Antibody substitutions against a Gemmiger DUF6275 family protein

Target, a DUF6275 family protein from Gemmiger: MNEKDFTDRVRQMVSDYTNEHLDPTDGKRIRPEDVFIVWQCKTLQNSKAMASTVLPDGMYYEVTYDGDKHRFYLDAYKKFENRCIPA

Starting antibody Fv: VH: EVQLLESGGGLVQPGGSLRLSCAASGFTISIHDMNWVRQAPGKGLEWVSSINVIFNANYYADSLKGRFTISRDNSKNTLYLQMNSLRAEDTAVYYCARSSSVSIDIWGQGTLVTVSS VL: QSVLTQPPSASGTPGQRVTISCTGTSSDIDDNFFVSWYQQLPGTAPKLLIYGNRFRASGVPNRFSGSKSGTSASLAISGLRSEDFADYYCGTLNLSSMKWVFGGGTRLEIK

Computed backbone of the complex, before any changes:
């Protein structure tokens, strides 16, 4: 899967997931163009990206394309803690 | 009741050093991107530095040329900016600010730094 | 240094609609970057008005709206009021460099 096709699918999947989980009383809906890619990588037939959206919900998403099995995985994350630990 | 309160500004000579502090209340700074943004008298906003929680990395405006260091103390819920080799063009109000990847949603009141002989 | 371009000033009379533009290169404003707008009343800290190009921050009246098209973004203020006298800044986080960029600011005068 080329890079553009992958990022297009990431944006679509994350926007769909987000809209399915919005508070129905909020009235806000997002579009694929409201999703941004934080980072991405590609190895052989596999691709992965971390994405987030314009919403202030603190959510991050990892989307993985398994090129061998021709399937996607979406993992939804929210950060609970960050510590600065001296070396 | 989320607040950011800057302190440590003042008058300093060129070449001097100063450390700014920003006390946060109503939220935990360790899980948010935190920033310093400055504004020279009569001028616009200029981003200075940030701690990013996605990459766990510190970022700086190119104009600083390694003179400033951003840090935080999570046990005190406090953000810092160490400013070294200060120049007259560093004279500004320095704002502490919380952000996401799409906006800077919480701003402190600012602290004035004046670099003058 | 890449700076978002805003007109230095704008003006209107009470009740009118005004728009403030924010223009950058494709690396400043594109499908991977989002524009936010800030109001700075005289002698105060900036305050977030609009995030994600078009969403209003909590407590911001619906007479403030934002949009983005191509490399240009706009803040629209309808039903102008005397309290809208302020400096307005656009801003974006460049996700390639992780650095914030602001426009030069627009001073809005109310006659």
């Amino acid at each position: 899967m080329n890079e553009k096709d992958f990022t297009d699918r990431v944006r679509q999947m994350v926007s769909d997931y987000t809209n399915e989980h919005l508070d129905p009383t909020d009235g806000k809906r997002i579009r694929p163009e409201d999703v941004f890619i934080v980072w991405q990588c590609k190895t052989l037939q596999n691709s992965k990206a971390m994405a987030s959206t314009v919403l202030p919900d603190g959510m991050y998403y990892e989307v993985t394309y398994d090129g061998d099995k021709h399937r996607f995985y979406l993992d939804a994350y929210k950060k609970f803690e960050n510590r600065c630990i001296p070396a | 009741e989320v607040q950011l309160l800057e302190s440590g500004g003042g008058l300093v000579q060129p070449g001097g050093s100063l450390r700014l502090s920003c006390a946060a209340s109503g939220f935990t700074i360790s899980i948010h991107d935190m920033n310093w943004v400055r504004q020279a008298p009569g001028k616009g906003l200029e981003w200075v530095s940030s701690i990013n929680v996605i990459f766990n990395a510190n970022y700086y405006a190119d104009s600083l040329k390694g003179r400033f260091t951003i840090s935080r103390d999570n046990s005190k819920n406090t953000l810092y900016l160490q400013m070294n080799s200060l120049r007259a063009e560093d004279t500004a109000v320095y704002y502490c600010a919380r952000s996401s990847s799409v906006s800077i949603d919480i701003w402190g009141q600012g602290t004035l730094v004046t670099v003058s002989s | 240094q890449s700076v978002l371009t805003q007109p230095p000033s704008a003006s209107g009379t009470p009740g009118q609609r005004v728009t403030i533009s924010c223009t950058g290169t494709s690396s400043d404003i594109d499908d991977n970057f989002f524009v936010s707008w800030y109001q700075q009343l005289p002698g105060t800290a900036p305050k977030l008005l609009i995030y994600g190009n078009r969403f209003r921050a909590s407590g911001v009246p619906n007479r403030f709206s934002g949009s983005k098209s191509g490399t240009s973004a706009s803040l629209a203020i309808s039903g102008l009021r005397s309290e809208d006298f302020a400096d307005y800044y656009c801003g974006t986080l460049n996700l390639s460099s992780m650095k914030w960029v602001f426009g030069g600011g627009t001073r809005l005068e109310i006659k």

The target site combines nonpolar residues, including F36, V38, V54 and P56, with polar and charged ones such as K28, D34, K79 and N82. Antibody residues are marked heavy or light, and numbering runs sequentially along each chain. All structures and binding effects here are predictions, so experiments might disagree.

Q: What does heavy S30T do in CDR-H1?

A: It makes a poorer predicted binder. Serine rests against target N82, while the threonine variant cannot be placed reliably. The extra methyl group may fit badly in this loop.

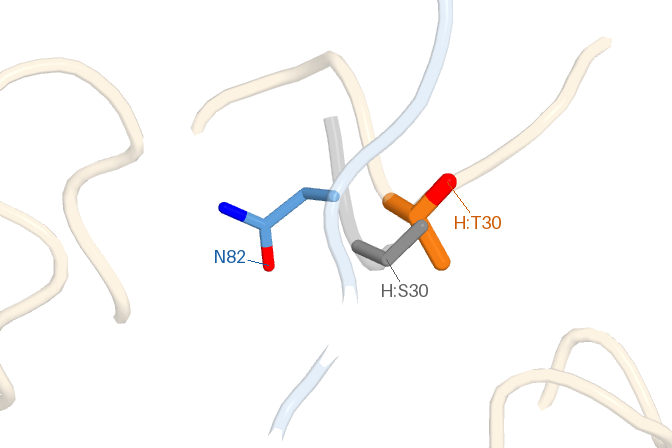
Heavy S30T near target N82, with the old side chain gray, the new one orange and the target blue. These views use one predicted model apiece and draw its polar contacts as dashes; the discussion ignores those that don't recur across predictions.

Q: How does light F34R fare in CDR-L1?

A: The variant is a poorer predicted binder. Phenylalanine lies against target D34, F36 and V54. Arginine yields no dependable pose, and its charge probably suits this largely nonpolar patch less well.

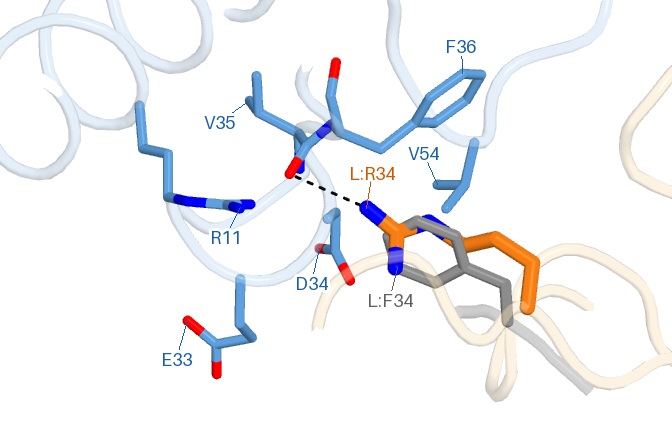
Light F34R with target R11, D34, F36 and V54.

Q: What follows from light F55D in CDR-L2?

A: A poorer predicted binder results. The original ring contacts target K28, I30 and V54. Aspartate's placement is uncertain, but a short, charged side chain is unlikely to replace that packing.

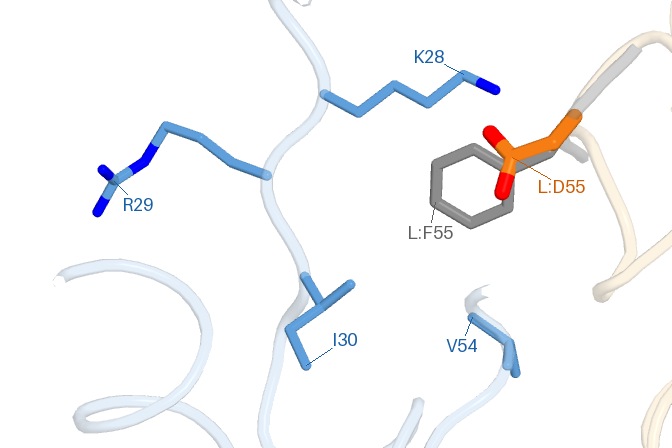
Light F55D, overlaid on the earlier pose, with target K28, R29, I30 and V54.

Q: What about heavy I54Q in CDR-H2?

A: This is a poorer predicted binder than the incumbent. Isoleucine meets target V38 and Y60, a hydrophobic setting that may disfavor a polar amide. The new contacts are unresolved.

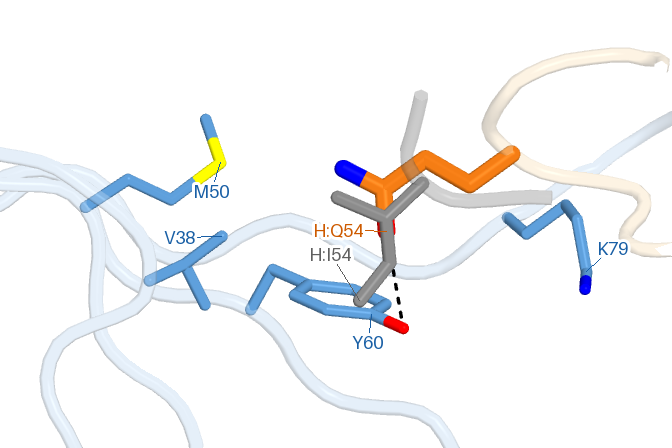
Heavy I54Q with target V38, M50, Y60 and K79.

Q: What happens with light F34W?

A: It gives a poorer predicted binder, with no trustworthy pose. Tryptophan is still aromatic, so its bulk or shape may be the difficulty where phenylalanine meets target F36 and V54.

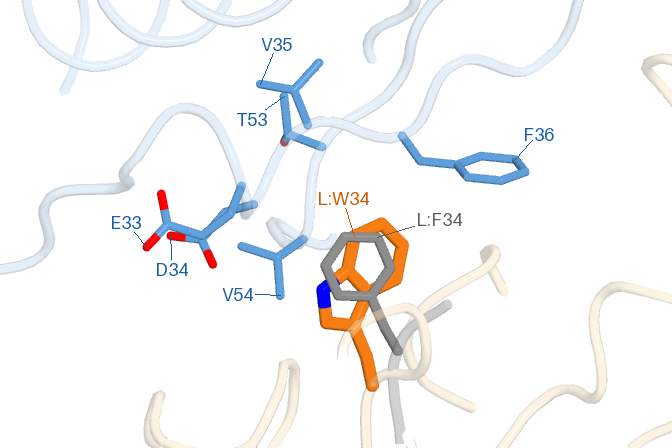
Light F34W with target D34, F36, T53 and V54.

Q: How does light N32Y in CDR-L1 compare?

A: It is a poorer predicted binder. Asparagine hydrogen-bonds to target R11. The much larger tyrosine may be unable to reproduce that geometry, though the modelled complex is too uncertain to tell.

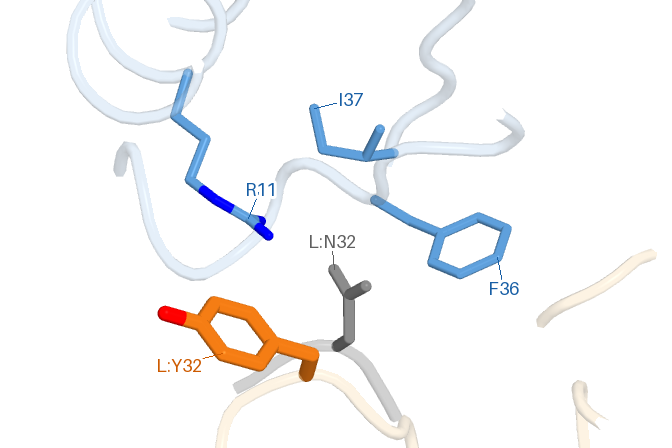
Light N32Y with target R11, F36 and I37.

Q: What is the effect of light F55V?

A: The antibody becomes a poorer predicted binder and has no settled pose. Valine is nonpolar yet loses as aspartate does, suggesting that spanning target K28, I30 and V54 takes a larger side chain.

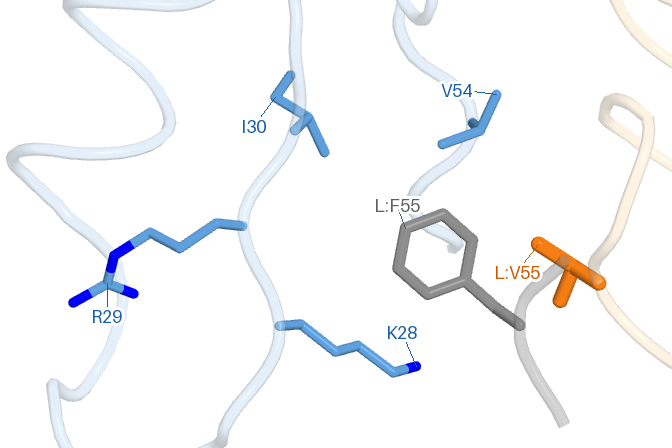
Light F55V with target K28, R29, I30 and V54.

Q: What do heavy S30A in CDR-H1 and heavy F55L in CDR-H2 do together?

A: The pair makes a poorer predicted binder. It removes a hydroxyl from the residue beside target N82 and a ring beside target V38. The new arrangement is unclear, and neither substitution can be blamed alone.

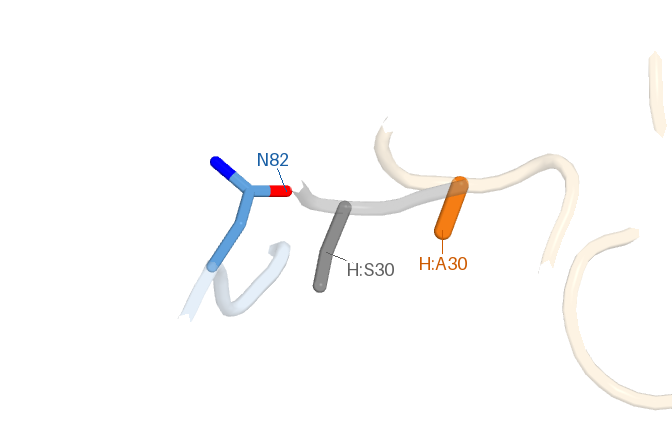
Heavy S30A near target N82.

Q: How does light G52S in CDR-L2 turn out?

A: It is a poorer predicted binder. Glycine only grazes target V54, and the serine variant has no reliable placement, so contacts do not explain the result. The loop may need glycine's small size or backbone freedom.

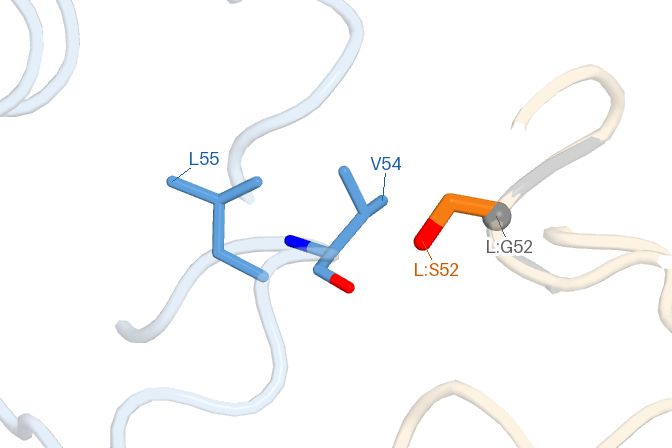
Light G52S, overlaid on the earlier pose, with target V54 and L55.

Q: What happens with heavy I54L?

A: It gives a better predicted binder and becomes the incumbent. Leucine keeps the contacts with target V38 and Y60 and adds M50, although heavy N74 loses its hydrogen bond to the target N82 backbone. Given the glutamine result, this spot seems to reward both nonpolar character and leucine's shape.

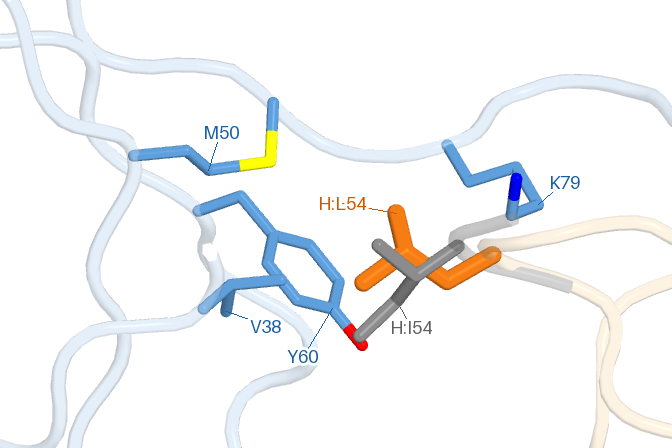
Heavy I54L with target V38, M50, Y60 and K79.

Q: What does light N94D do in CDR-L3?

A: The variant is a better predicted binder and is carried forward. Neither side chain touches the target steadily, so the effect is probably indirect. Elsewhere, heavy S100 gains contact with target P56, and heavy S101 trades packing against target F36 for a hydrogen bond to the target T53 backbone.

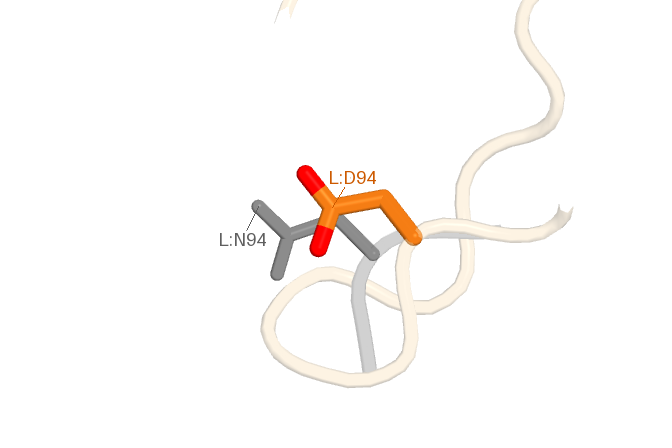
Light N94D, with no target residue close enough to draw.

Q: How do heavy N56H in CDR-H2 and light R54E in CDR-L2 fare together?

A: They make a far poorer predicted binder, with no credible pose. In the incumbent, heavy N56 hydrogen-bonds to target N82. Light R54 bonds to the target R29 backbone and forms a salt bridge with target D34, despite lying against the positive target R31. Glutamate could turn that bridge into repulsion, but the two substitutions' effects are not separated.

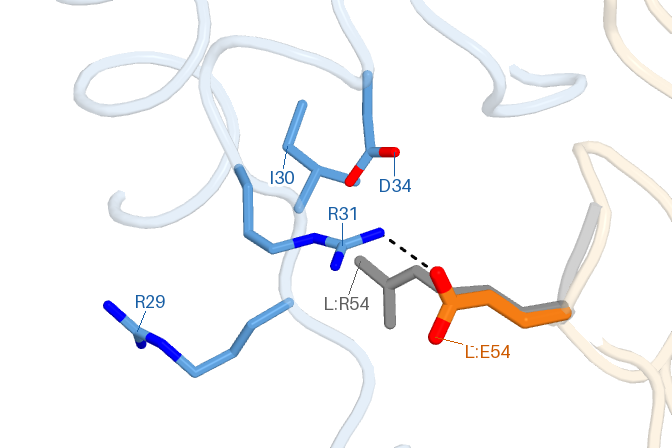
Light R54E with target R29, I30, R31 and D34.

Q: What about light F34L combined with light D94N?

A: The result is a far poorer predicted binder whose contacts cannot be assigned. Leucine removes the ring that meets target D34, F36 and V54, while asparagine undoes the previous gain. Both may contribute.

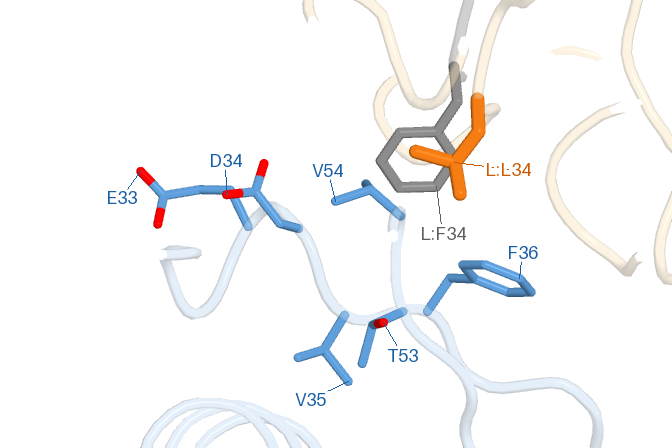
Light F34L with target D34, F36, T53 and V54.

Q: What follows from heavy S101F in CDR-H3 with light L95D in CDR-L3?

A: This is about as good a predicted binder, so the incumbent stays. Heavy F101 packs against target F36 and V38 in place of serine's bond to the T53 backbone, while light D95 largely gives up leucine's contact with target F36. Hydrogen bonds appear elsewhere, but other packing is lost, including heavy V102 against target F36. Gains and losses may cancel.

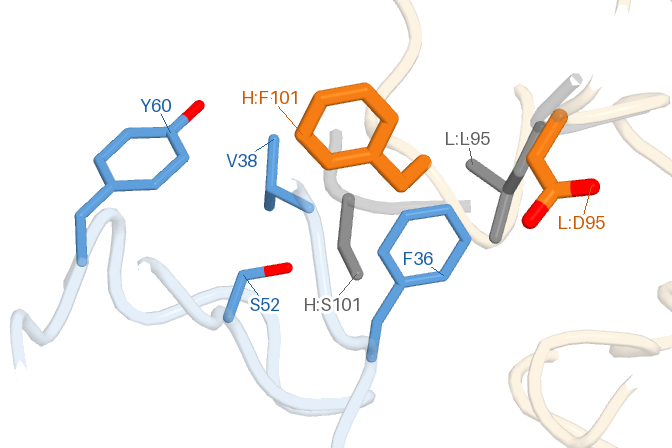
Heavy S101F and light L95D, with the old binder overlaid on the new pose, near target F36, V38, S52 and Y60.

Q: What do heavy S100A in CDR-H3 and light I29L in CDR-L1 do together?

A: They yield a better predicted binder, and both enter the incumbent. Alanine rests on target P56 as serine does and may suit its nonpolar ring better. Light position 29 has no steady target contact before or after, and light D31 loses a salt bridge with target R11. Neither substitution can take sole credit.

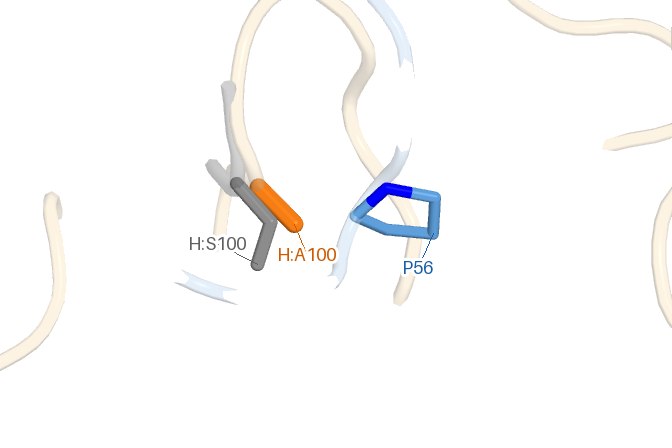
Heavy S100A near target P56.

Q: How does heavy I31P in CDR-H1 compare?

A: It is a comparable predicted binder and is not kept. Proline retains the contact with target K79 and exchanges E81 for F80. Heavy S30, V53 and R72 gain interactions with target N82, without a clear net benefit.

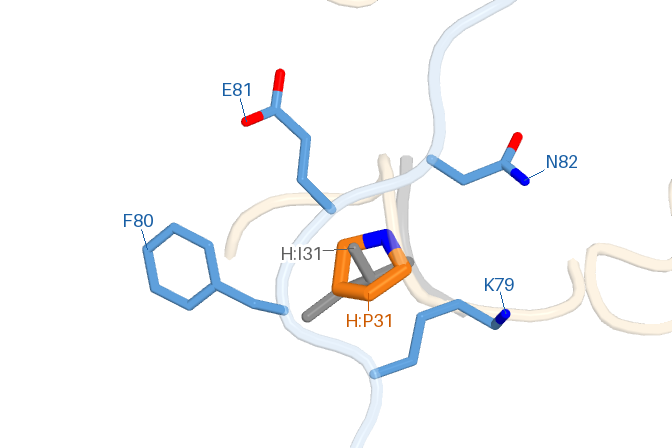
Heavy I31P with target K79, F80, E81 and N82.

Q: What is the effect of heavy S30G?

A: Predicted binding is about unchanged, and the incumbent stands. Serine now only brushes target N82, as does glycine, so the hydroxyl appears dispensable in this background.

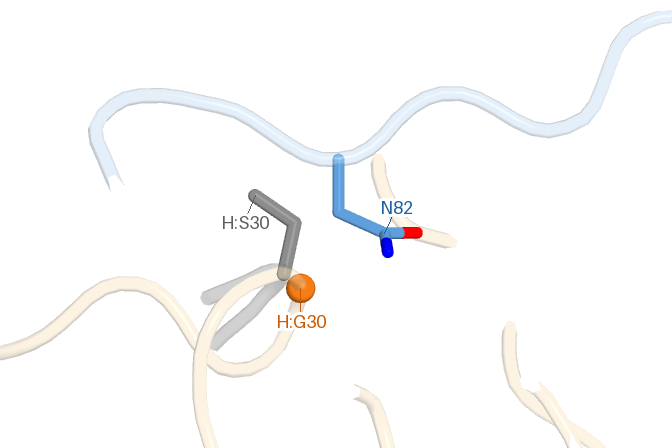
Heavy S30G near target N82.

The best design overall carries heavy I54L and S100A with light I29L and N94D. It is a far better predicted binder than the start, and its interface is modelled with confidence.

Final sequence: VH: EVQLLESGGGLVQPGGSLRLSCAASGFTISIHDMNWVRQAPGKGLEWVSSINVLFNANYYADSLKGRFTISRDNSKNTLYLQMNSLRAEDTAVYYCARSASVSIDIWGQGTLVTVSS VL: QSVLTQPPSASGTPGQRVTISCTGTSSDLDDNFFVSWYQQLPGTAPKLLIYGNRFRASGVPNRFSGSKSGTSASLAISGLRSEDFADYYCGTLDLSSMKWVFGGGTRLEIK

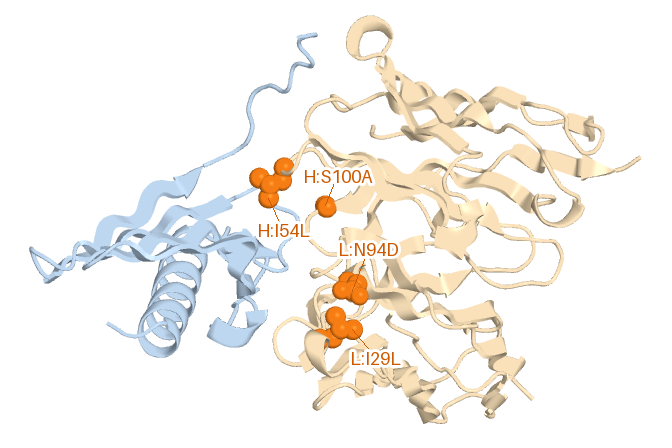
The final complex, with the target pale blue, the antibody pale orange and side chains that differ from the start as orange spheres.

The predictions favor closely fitted nonpolar side chains against this target. Heavy L54 covers target V38, M50 and Y60, with heavy F55 also against V38. Light F34 and heavy V102 meet target F36 and V54, light L95 adds to the F36 contact, and the ring of light F55 spans target K28, I30 and V54. A small side chain at heavy position 100 sits against target P56.

Around that packing, the favored design keeps polar partners: light R54 for target D34, light Y51 for target K28, heavy S101 for the target T53 backbone, and heavy N56 and R72 for target N82. Aspartate is preferred to asparagine at light position 94, even without steady contact.

The predictions argue against arginine or tryptophan at light position 34, small replacements for light F55, glutamine at heavy position 54, and the larger side chains tried at heavy S30, light N32 and light G52. Reversing the charge of light R54 also looks risky, though that evidence comes from a paired substitution.